# A nanobody against a DapH/DapD/GlmU-related protein

A tryptophan sat in a loop of the binding site, with binder side chains from both CDR2 and CDR3 against it. The target was a DapH/DapD/GlmU-related protein from Pseudomonadota, possibly one domain of it, and the binder was a 118-residue nanobody. All structures here were modelled, and every binding outcome was a prediction drawn from those models.

Target sequence: MLRRFGARVGAEAHVHPSVRIAIPWKLTLGAQCAVGDRAVLYALGPITVGTRATVSQGAHLCAGTHDLALQHRPLVKAPISIGADAWIAADAFIGPGVTVGTGAVVGARAVVTKDVAERWIVAGNPARPIRKMEK

Starting nanobody: QVQLVEYGGGSVQAGGYLRLSCVASGSTSSIGGMGWYRQAPGKERELVASIRLFFNKRYADSVKGRFTISRDNAKNTVYLQMNSLKPEDTAVYYCAAMLEDEDFKRYWGQGTQVTVSS

This is the structural model for those sequences.
Amino acid sequence: MLRRFGARVGAEAHVHPSVRIAIPWKLTLGAQCAVGDRAVLYALGPITVGTRATVSQGAHLCAGTHDLALQHRPLVKAPISIGADAWIAADAFIGPGVTVGTGAVVGARAVVTKDVAERWIVAGNPARPIRKMEK
Amino acid sequence: QVQLVEYGGGSVQAGGYLRLSCVASGSTSSIGGMGWYRQAPGKERELVASIRLFFNKRYADSVKGRFTISRDNAKNTVYLQMNSLKPEDTAVYYCAAMLEDEDFKRYWGQGTQVTVSS
């Protein structure tokens, strides 16, 4: 389905039918990743979701802003990279240009505007480091 | 808060199979993922398999192709089907659950012994 619209989709990737995708030709979904109910993938800049990564229900990966013309601000397009095994929890927001490191966890409803280090849990609005994941 | 209870451990000959189950009770609605860990005597606890969103599965390299994790949401139960068992699979197997509402705090079951003899 998504491949017909130009997205690169790895083996056994699971995308819930309710997921909203803008600009699918800039989207790469890694093998065995999962994108949950009502997630939004807004690929003004390229979006890459790594192998086995989880993008939970209602999460927003926004590689650009929606209201630049109405607010008289420059257009922001910058890539989002979700590392392998990373977990973007329910209703979290990932802004343009953010890299979420391998195995990192973004807490529910977190608003992430800066990179997340590998294996770290971040939470809150704006997101802040909470602790490093145990092996 | 959740409680996890494992079932299905036991002794089996090499090449055999077992099916573990883990039933969650309590505040189960915030469980974002479940999994199985194991600990052999004198070794650190290690991940065996995990499942997120009921279908996003991950396996340790040592068990790929032999073990299968699955989850029954209606029963709040996670399963581990263990096929082609080897003596090196002998360990205590622990169920784990991660609660999103508690910053992904991990809860553990009491463990169930799996013993595989040659």

Numbering runs sequentially along each chain rather than by an antibody scheme. Every swap was in the binder, made on the best design so far, the incumbent.

## CDR2 and CDR3 around target W87

The first candidate combined R52->T, N56->L and F104->I. Binder R52 had lain against target T54 and W87, hydrogen bonding to T54 and the D85 and A86 backbone. N56 had touched target A34 and bonded to T54 and the backbone of target R52 and A53, while F104 had covered target W87, A89 and V105. Predicted affinity decreased sharply. No reliable pose emerged, and the blame could not be divided.

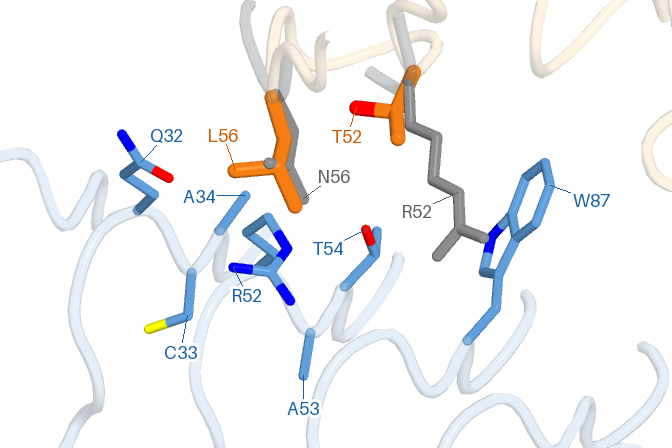
R52->T and N56->L on the incumbent's pose near target A34, T54 and W87, with old side chains gray, new ones orange and target residues blue. In every panel, a dashed line is a polar contact in that particular model; the description keeps to bonds found in a majority of the models.

R52->Q alone changed the arginine that linked target T54, D85, A86 and W87. The candidate was a far poorer predicted binder, with no dependable placement. Glutamine is shorter and uncharged, and probably could not both lie along the tryptophan and reach the backbone carbonyls.

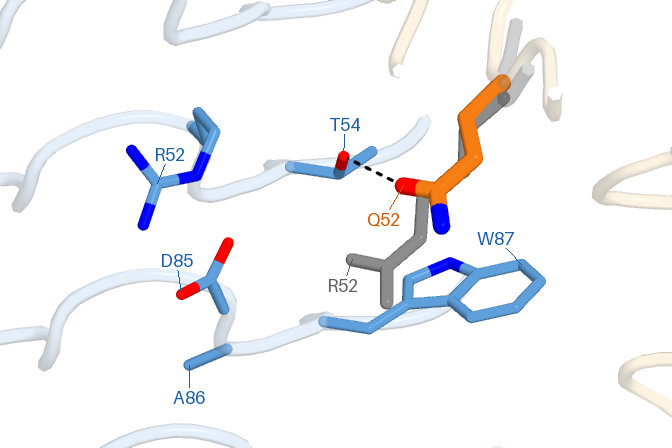
R52->Q beside target T54, D85, A86 and W87.

F104->Q replaced the CDR3 ring resting on target W87, A89 and V105. The modelled interaction got much weaker, and the pose became uncertain. A polar amide was presumably a poor cover for this greasy patch.

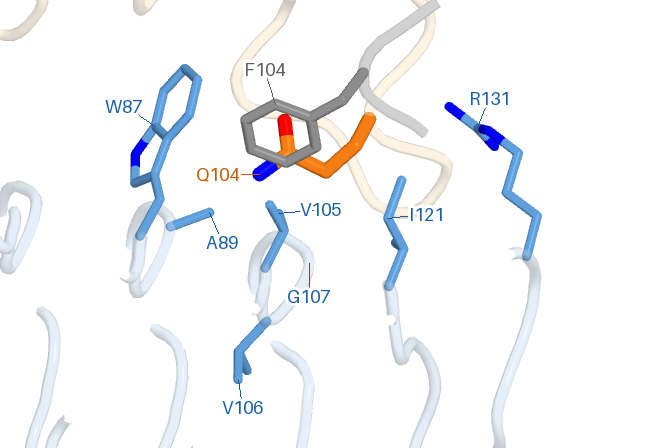
F104->Q among target W87, A89 and V105.

F55->T exchanged the CDR2 ring that lay on target H14 and A34. Predicted affinity was essentially unchanged, and the incumbent stayed. T55 bonded to the target E12 backbone, binder F54 settled on H14, N56 touched target R52, and binder E100 bonded to W87. These gains may have offset the missing ring.

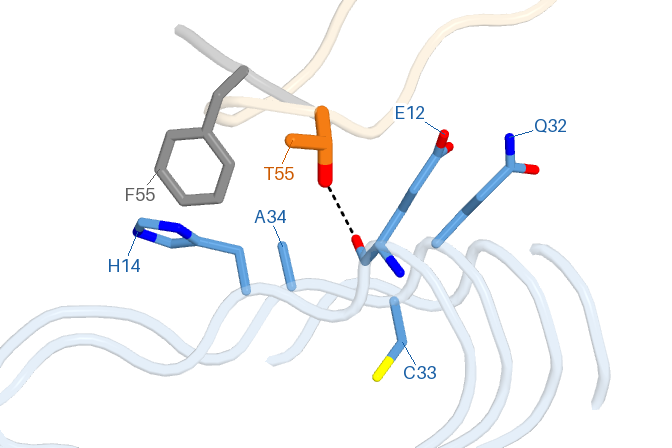
F55->T near target E12, H14 and A34.

Next came R52->F, M98->V and R106->K. Binder R52 had held target T54 and the D85–W87 stretch, M98 had touched target W87 and M133, and R106 had only brushed target M133, E134 and K135. Predicted affinity was far lower, without a trustworthy pose. Phenylalanine cannot make arginine's hydrogen bonds, a plausible but unisolated cause.

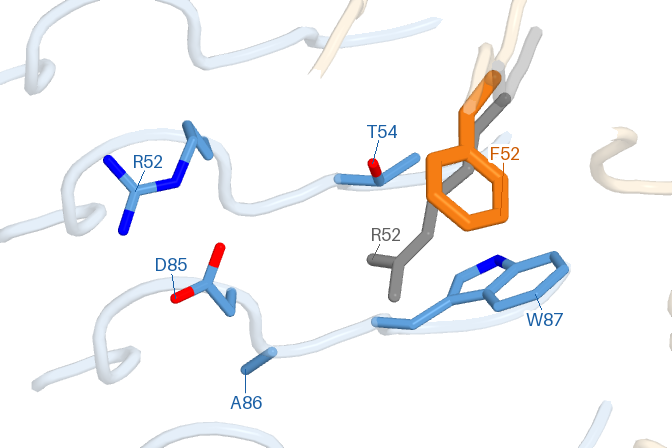
R52->F beside target T54, D85, A86 and W87.

## CDR1 and its neighbours at the interface

G32->L and R58->L altered a CDR1 glycine that grazed target W87 and a CDR2 arginine that grazed target D85. This candidate was predicted to bind much more weakly and could not be placed with confidence. Crowding in CDR1 or loss of charge near the aspartate could have contributed.

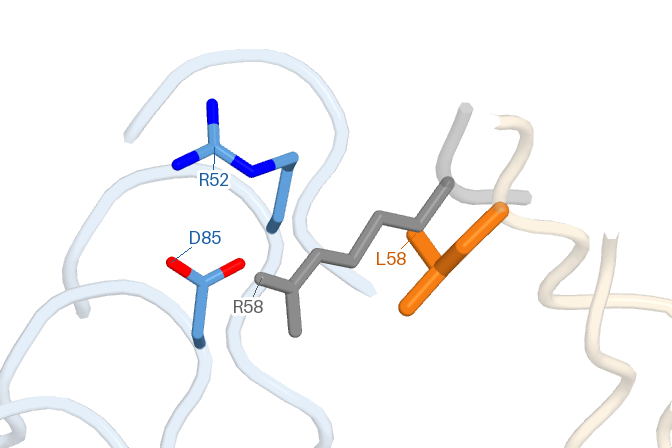
R58->L near target R52 and D85.

R52->E, F55->L and F104->L were tried together. Binder R52 had bridged target T54 and the W87 loop, F55 had rested on H14 and A34, and F104 on W87, A89 and V105. Predicted affinity decreased, and the pose was again unresolved. Glutamate cannot donate hydrogen bonds to carbonyls, though the contacts did not explain why the drop was smaller than for R52->Q alone.

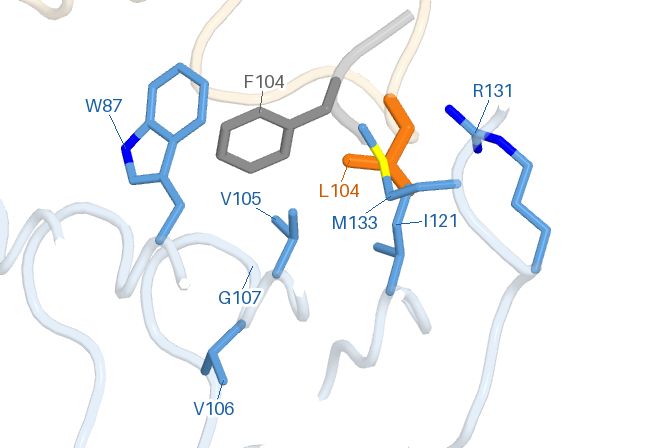
F104->L on the incumbent's pose among target W87, V105 and I121.

F104->K and R106->L changed the ring on target W87, A89 and V105 and the arginine skimming target M133–K135. The modelled interaction got far weaker, leaving no credible pose. A charge on the nonpolar patch was a likely liability, consistent with F104->Q.

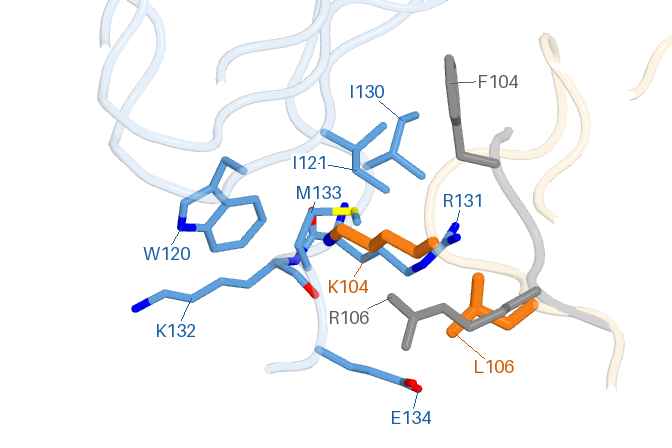
F104->K and R106->L on the incumbent's pose near target I121, R131, M133 and E134.

G32->A added just a methyl group to the glycine at the edge of target W87. It made a poorer predicted binder, with an uncertain pose. So faint a contact did not explain this; CDR1 may have needed a backbone shape that favours glycine.

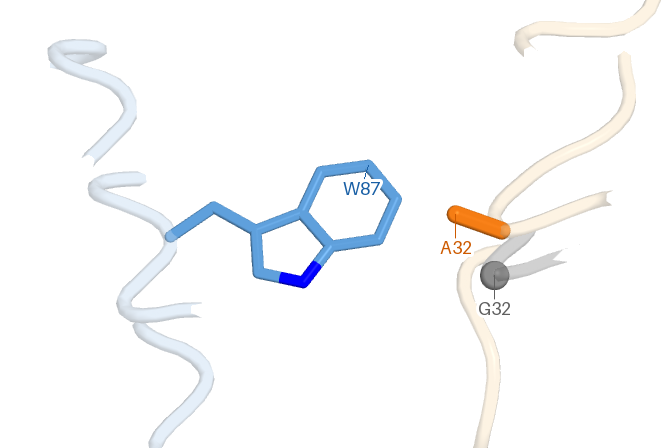
G32->A beside target W87.

## CDR2 along target Q32–Q57, with other loop positions

N56->T replaced the asparagine that touched target A34 and bonded to T54 and the backbone of target R52 and A53. Predicted affinity increased, and this became the incumbent. T56 bonded to the target Q32 backbone and leaned on target R52. Binder E100 gained bonds to target S56 and W87, while F55 left A34. The compact hydroxyl side chain may have let the nanobody seat better while retaining a polar contact.

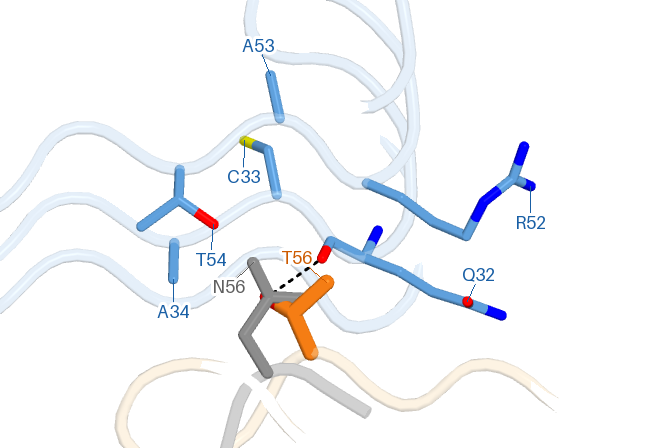
N56->T near target Q32, A34, R52 and T54.

G33->T and F55->L changed a CDR1 glycine lightly touching target W87 and the ring on target H14. Predicted affinity fell steeply, and no pose was convincing. Since position 55 had accepted threonine earlier, suspicion fell on a branched side chain at 33, though neither swap was isolated.

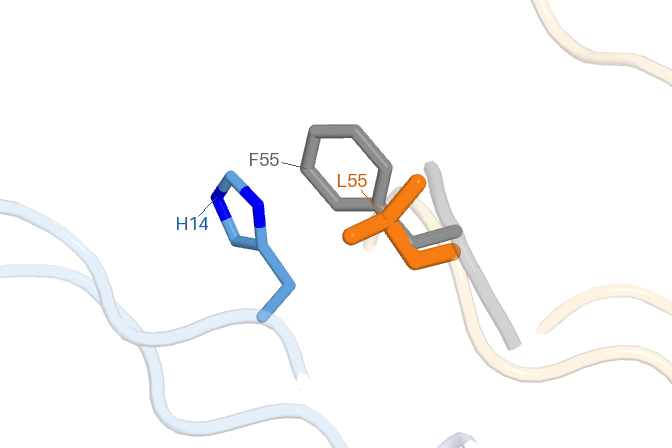
F55->L beside target H14.

Another candidate carried T56->I, M98->I and D103->L. T56 had engaged target Q32 and R52, M98 had lain on W87, and D103 had touched I130 while its backbone bonded to target R131. It was a much poorer predicted binder, lacking a settled pose. Losing the hydroxyl at 56 was one possible cause.

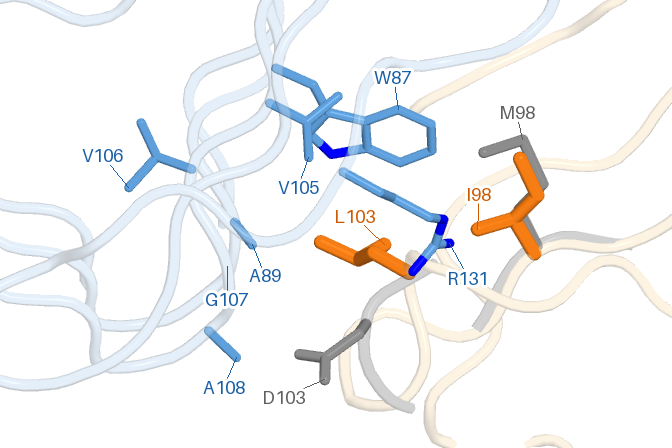
D103->L and M98->I on the incumbent's pose near target W87, V105 and R131.

G32->E and F54->D placed acids at the glycine bordering target W87 and at a CDR2 phenylalanine with no persistent contact. Predicted affinity was much lower and the placement unreliable. Losing glycine 32 had already proved costly in the models, so the aspartate's share was unknown.

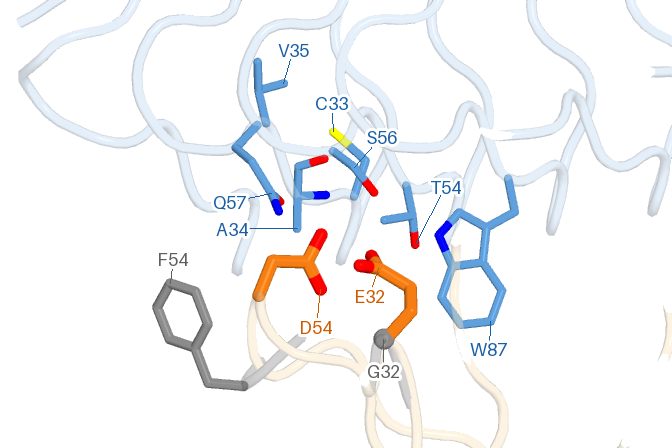
G32->E and F54->D on the incumbent's pose near target A34, S56, Q57 and W87.

L53->I and F54->Y changed the leucine on target T54 and that same unengaged phenylalanine. The modelled interaction got stronger, and both swaps were kept. I53 made no lasting contact, but Y54 lay across target A34, G36 and S56 and bonded to Q57. Binder R52 also gained a bond to the target R52 backbone, and F104's backbone one to R131. Tyrosine seemed suited to this patch of small and polar residues, although the swaps were not separated.

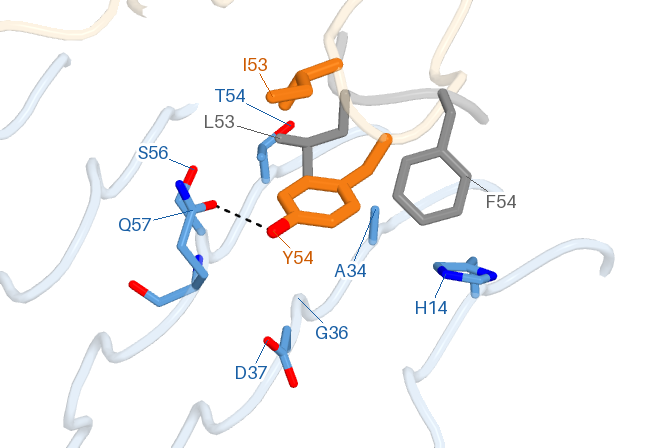
F54->Y and L53->I near target A34, G36, T54, S56 and Q57.

## CDR3 along target V105–K135, with other loop positions

D101->S and R106->K changed an aspartate paired backbone to backbone with target A108 and the arginine loosely beside target M133–K135. Predicted affinity held about level, so neither swap was kept. K106 formed a salt bridge with target E134 and D103 touched I130, but S101 only grazed A108. The gains and the loss perhaps cancelled.

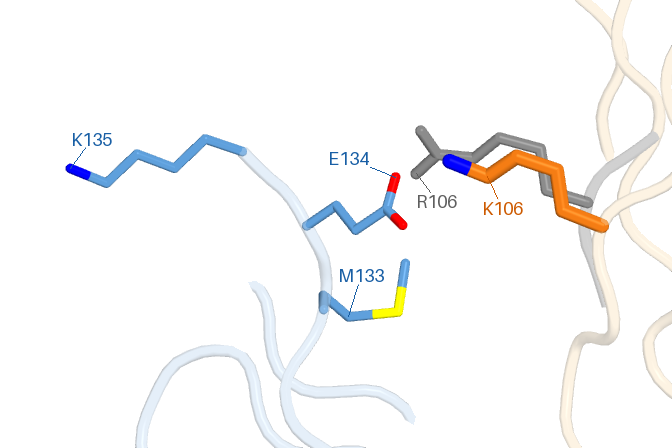
R106->K beside target M133, E134 and K135.

Y54->F, T56->P and R106->E came together. Y54 had covered target A34, G36 and S56 and bonded to Q57, T56 had engaged target Q32 and R52, and R106 had brushed M133–K135. The candidate was predicted to bind far more weakly, with no clear pose. Lost hydroxyls, a proline-constrained CDR2 or an acid near target E134 could each have mattered.

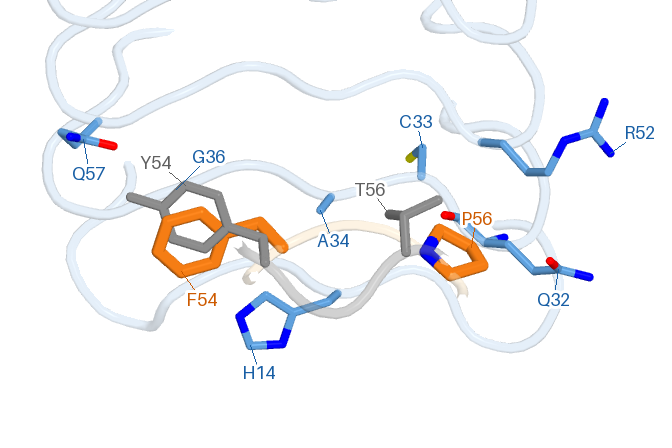
Y54->F and T56->P on the incumbent's pose near target Q32, A34, R52 and Q57.

G33->A, M98->I and D103->V altered the glycine skirting target W87, the methionine then on target M133, and the aspartate whose backbone bonded to target R131. Predicted affinity was higher, and all three were adopted. Each new side chain pressed on W87, with V103 also reaching target V105 and G107. Binder R52, Y54 and T56 gained packing on target T54, Q57 and C33, respectively, but lost their links to the target R52 backbone, A34 and the Q32 backbone. Fuller nonpolar enclosure of the tryptophan probably helped, though no swap could take sole credit.

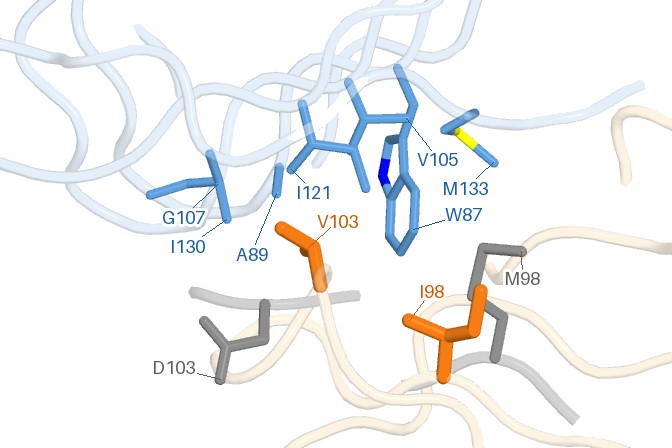
D103->V and M98->I around target W87, V105, G107 and M133.

## The interface as a whole

That last candidate was the best overall, carrying G33->A, L53->I, F54->Y, N56->T, M98->I and D103->V. Its interface was confidently modelled, and its predicted affinity was far higher than the starting nanobody's.

Final nanobody: QVQLVEYGGGSVQAGGYLRLSCVASGSTSSIGAMGWYRQAPGKERELVASIRIYFTKRYADSVKGRFTISRDNAKNTVYLQMNSLKPEDTAVYYCAAILEDEVFKRYWGQGTQVTVSS

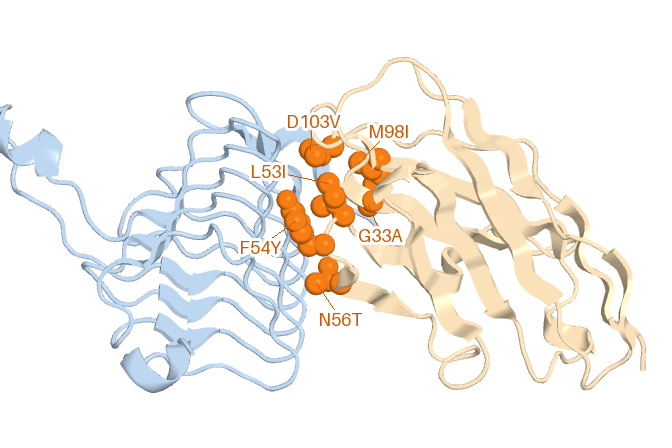
The final complex, with the target pale blue, the binder pale orange and side chains that differ from the start as orange spheres.

The predictions favoured surrounding target W87 with compact nonpolar side chains: alanine at binder position 33, isoleucine at 98 and valine at 103. They favoured arginine at binder 52 to join target T54 to the D85–A86 backbone, and hydroxyl-bearing residues nearby, with Y54 bonding to target Q57 and the D37 backbone and T56 to target T54. Binder E100 bonded to target S56 and the A90 backbone, R58 touched D85, and framework E44 paired with K135, though none was tested alone.

The models argued against replacing binder R52 or G32, or putting a polar side chain at F104, even though that residue's only steady final contact was a backbone bond to target R131. Threonine at 33 and nonpolar residues at 56 appeared only in combinations with lower predicted affinity, so they merited caution. Binder positions 55, 101 and 106 tolerated the polar swaps F55->T, D101->S and R106->K, without a predicted gain.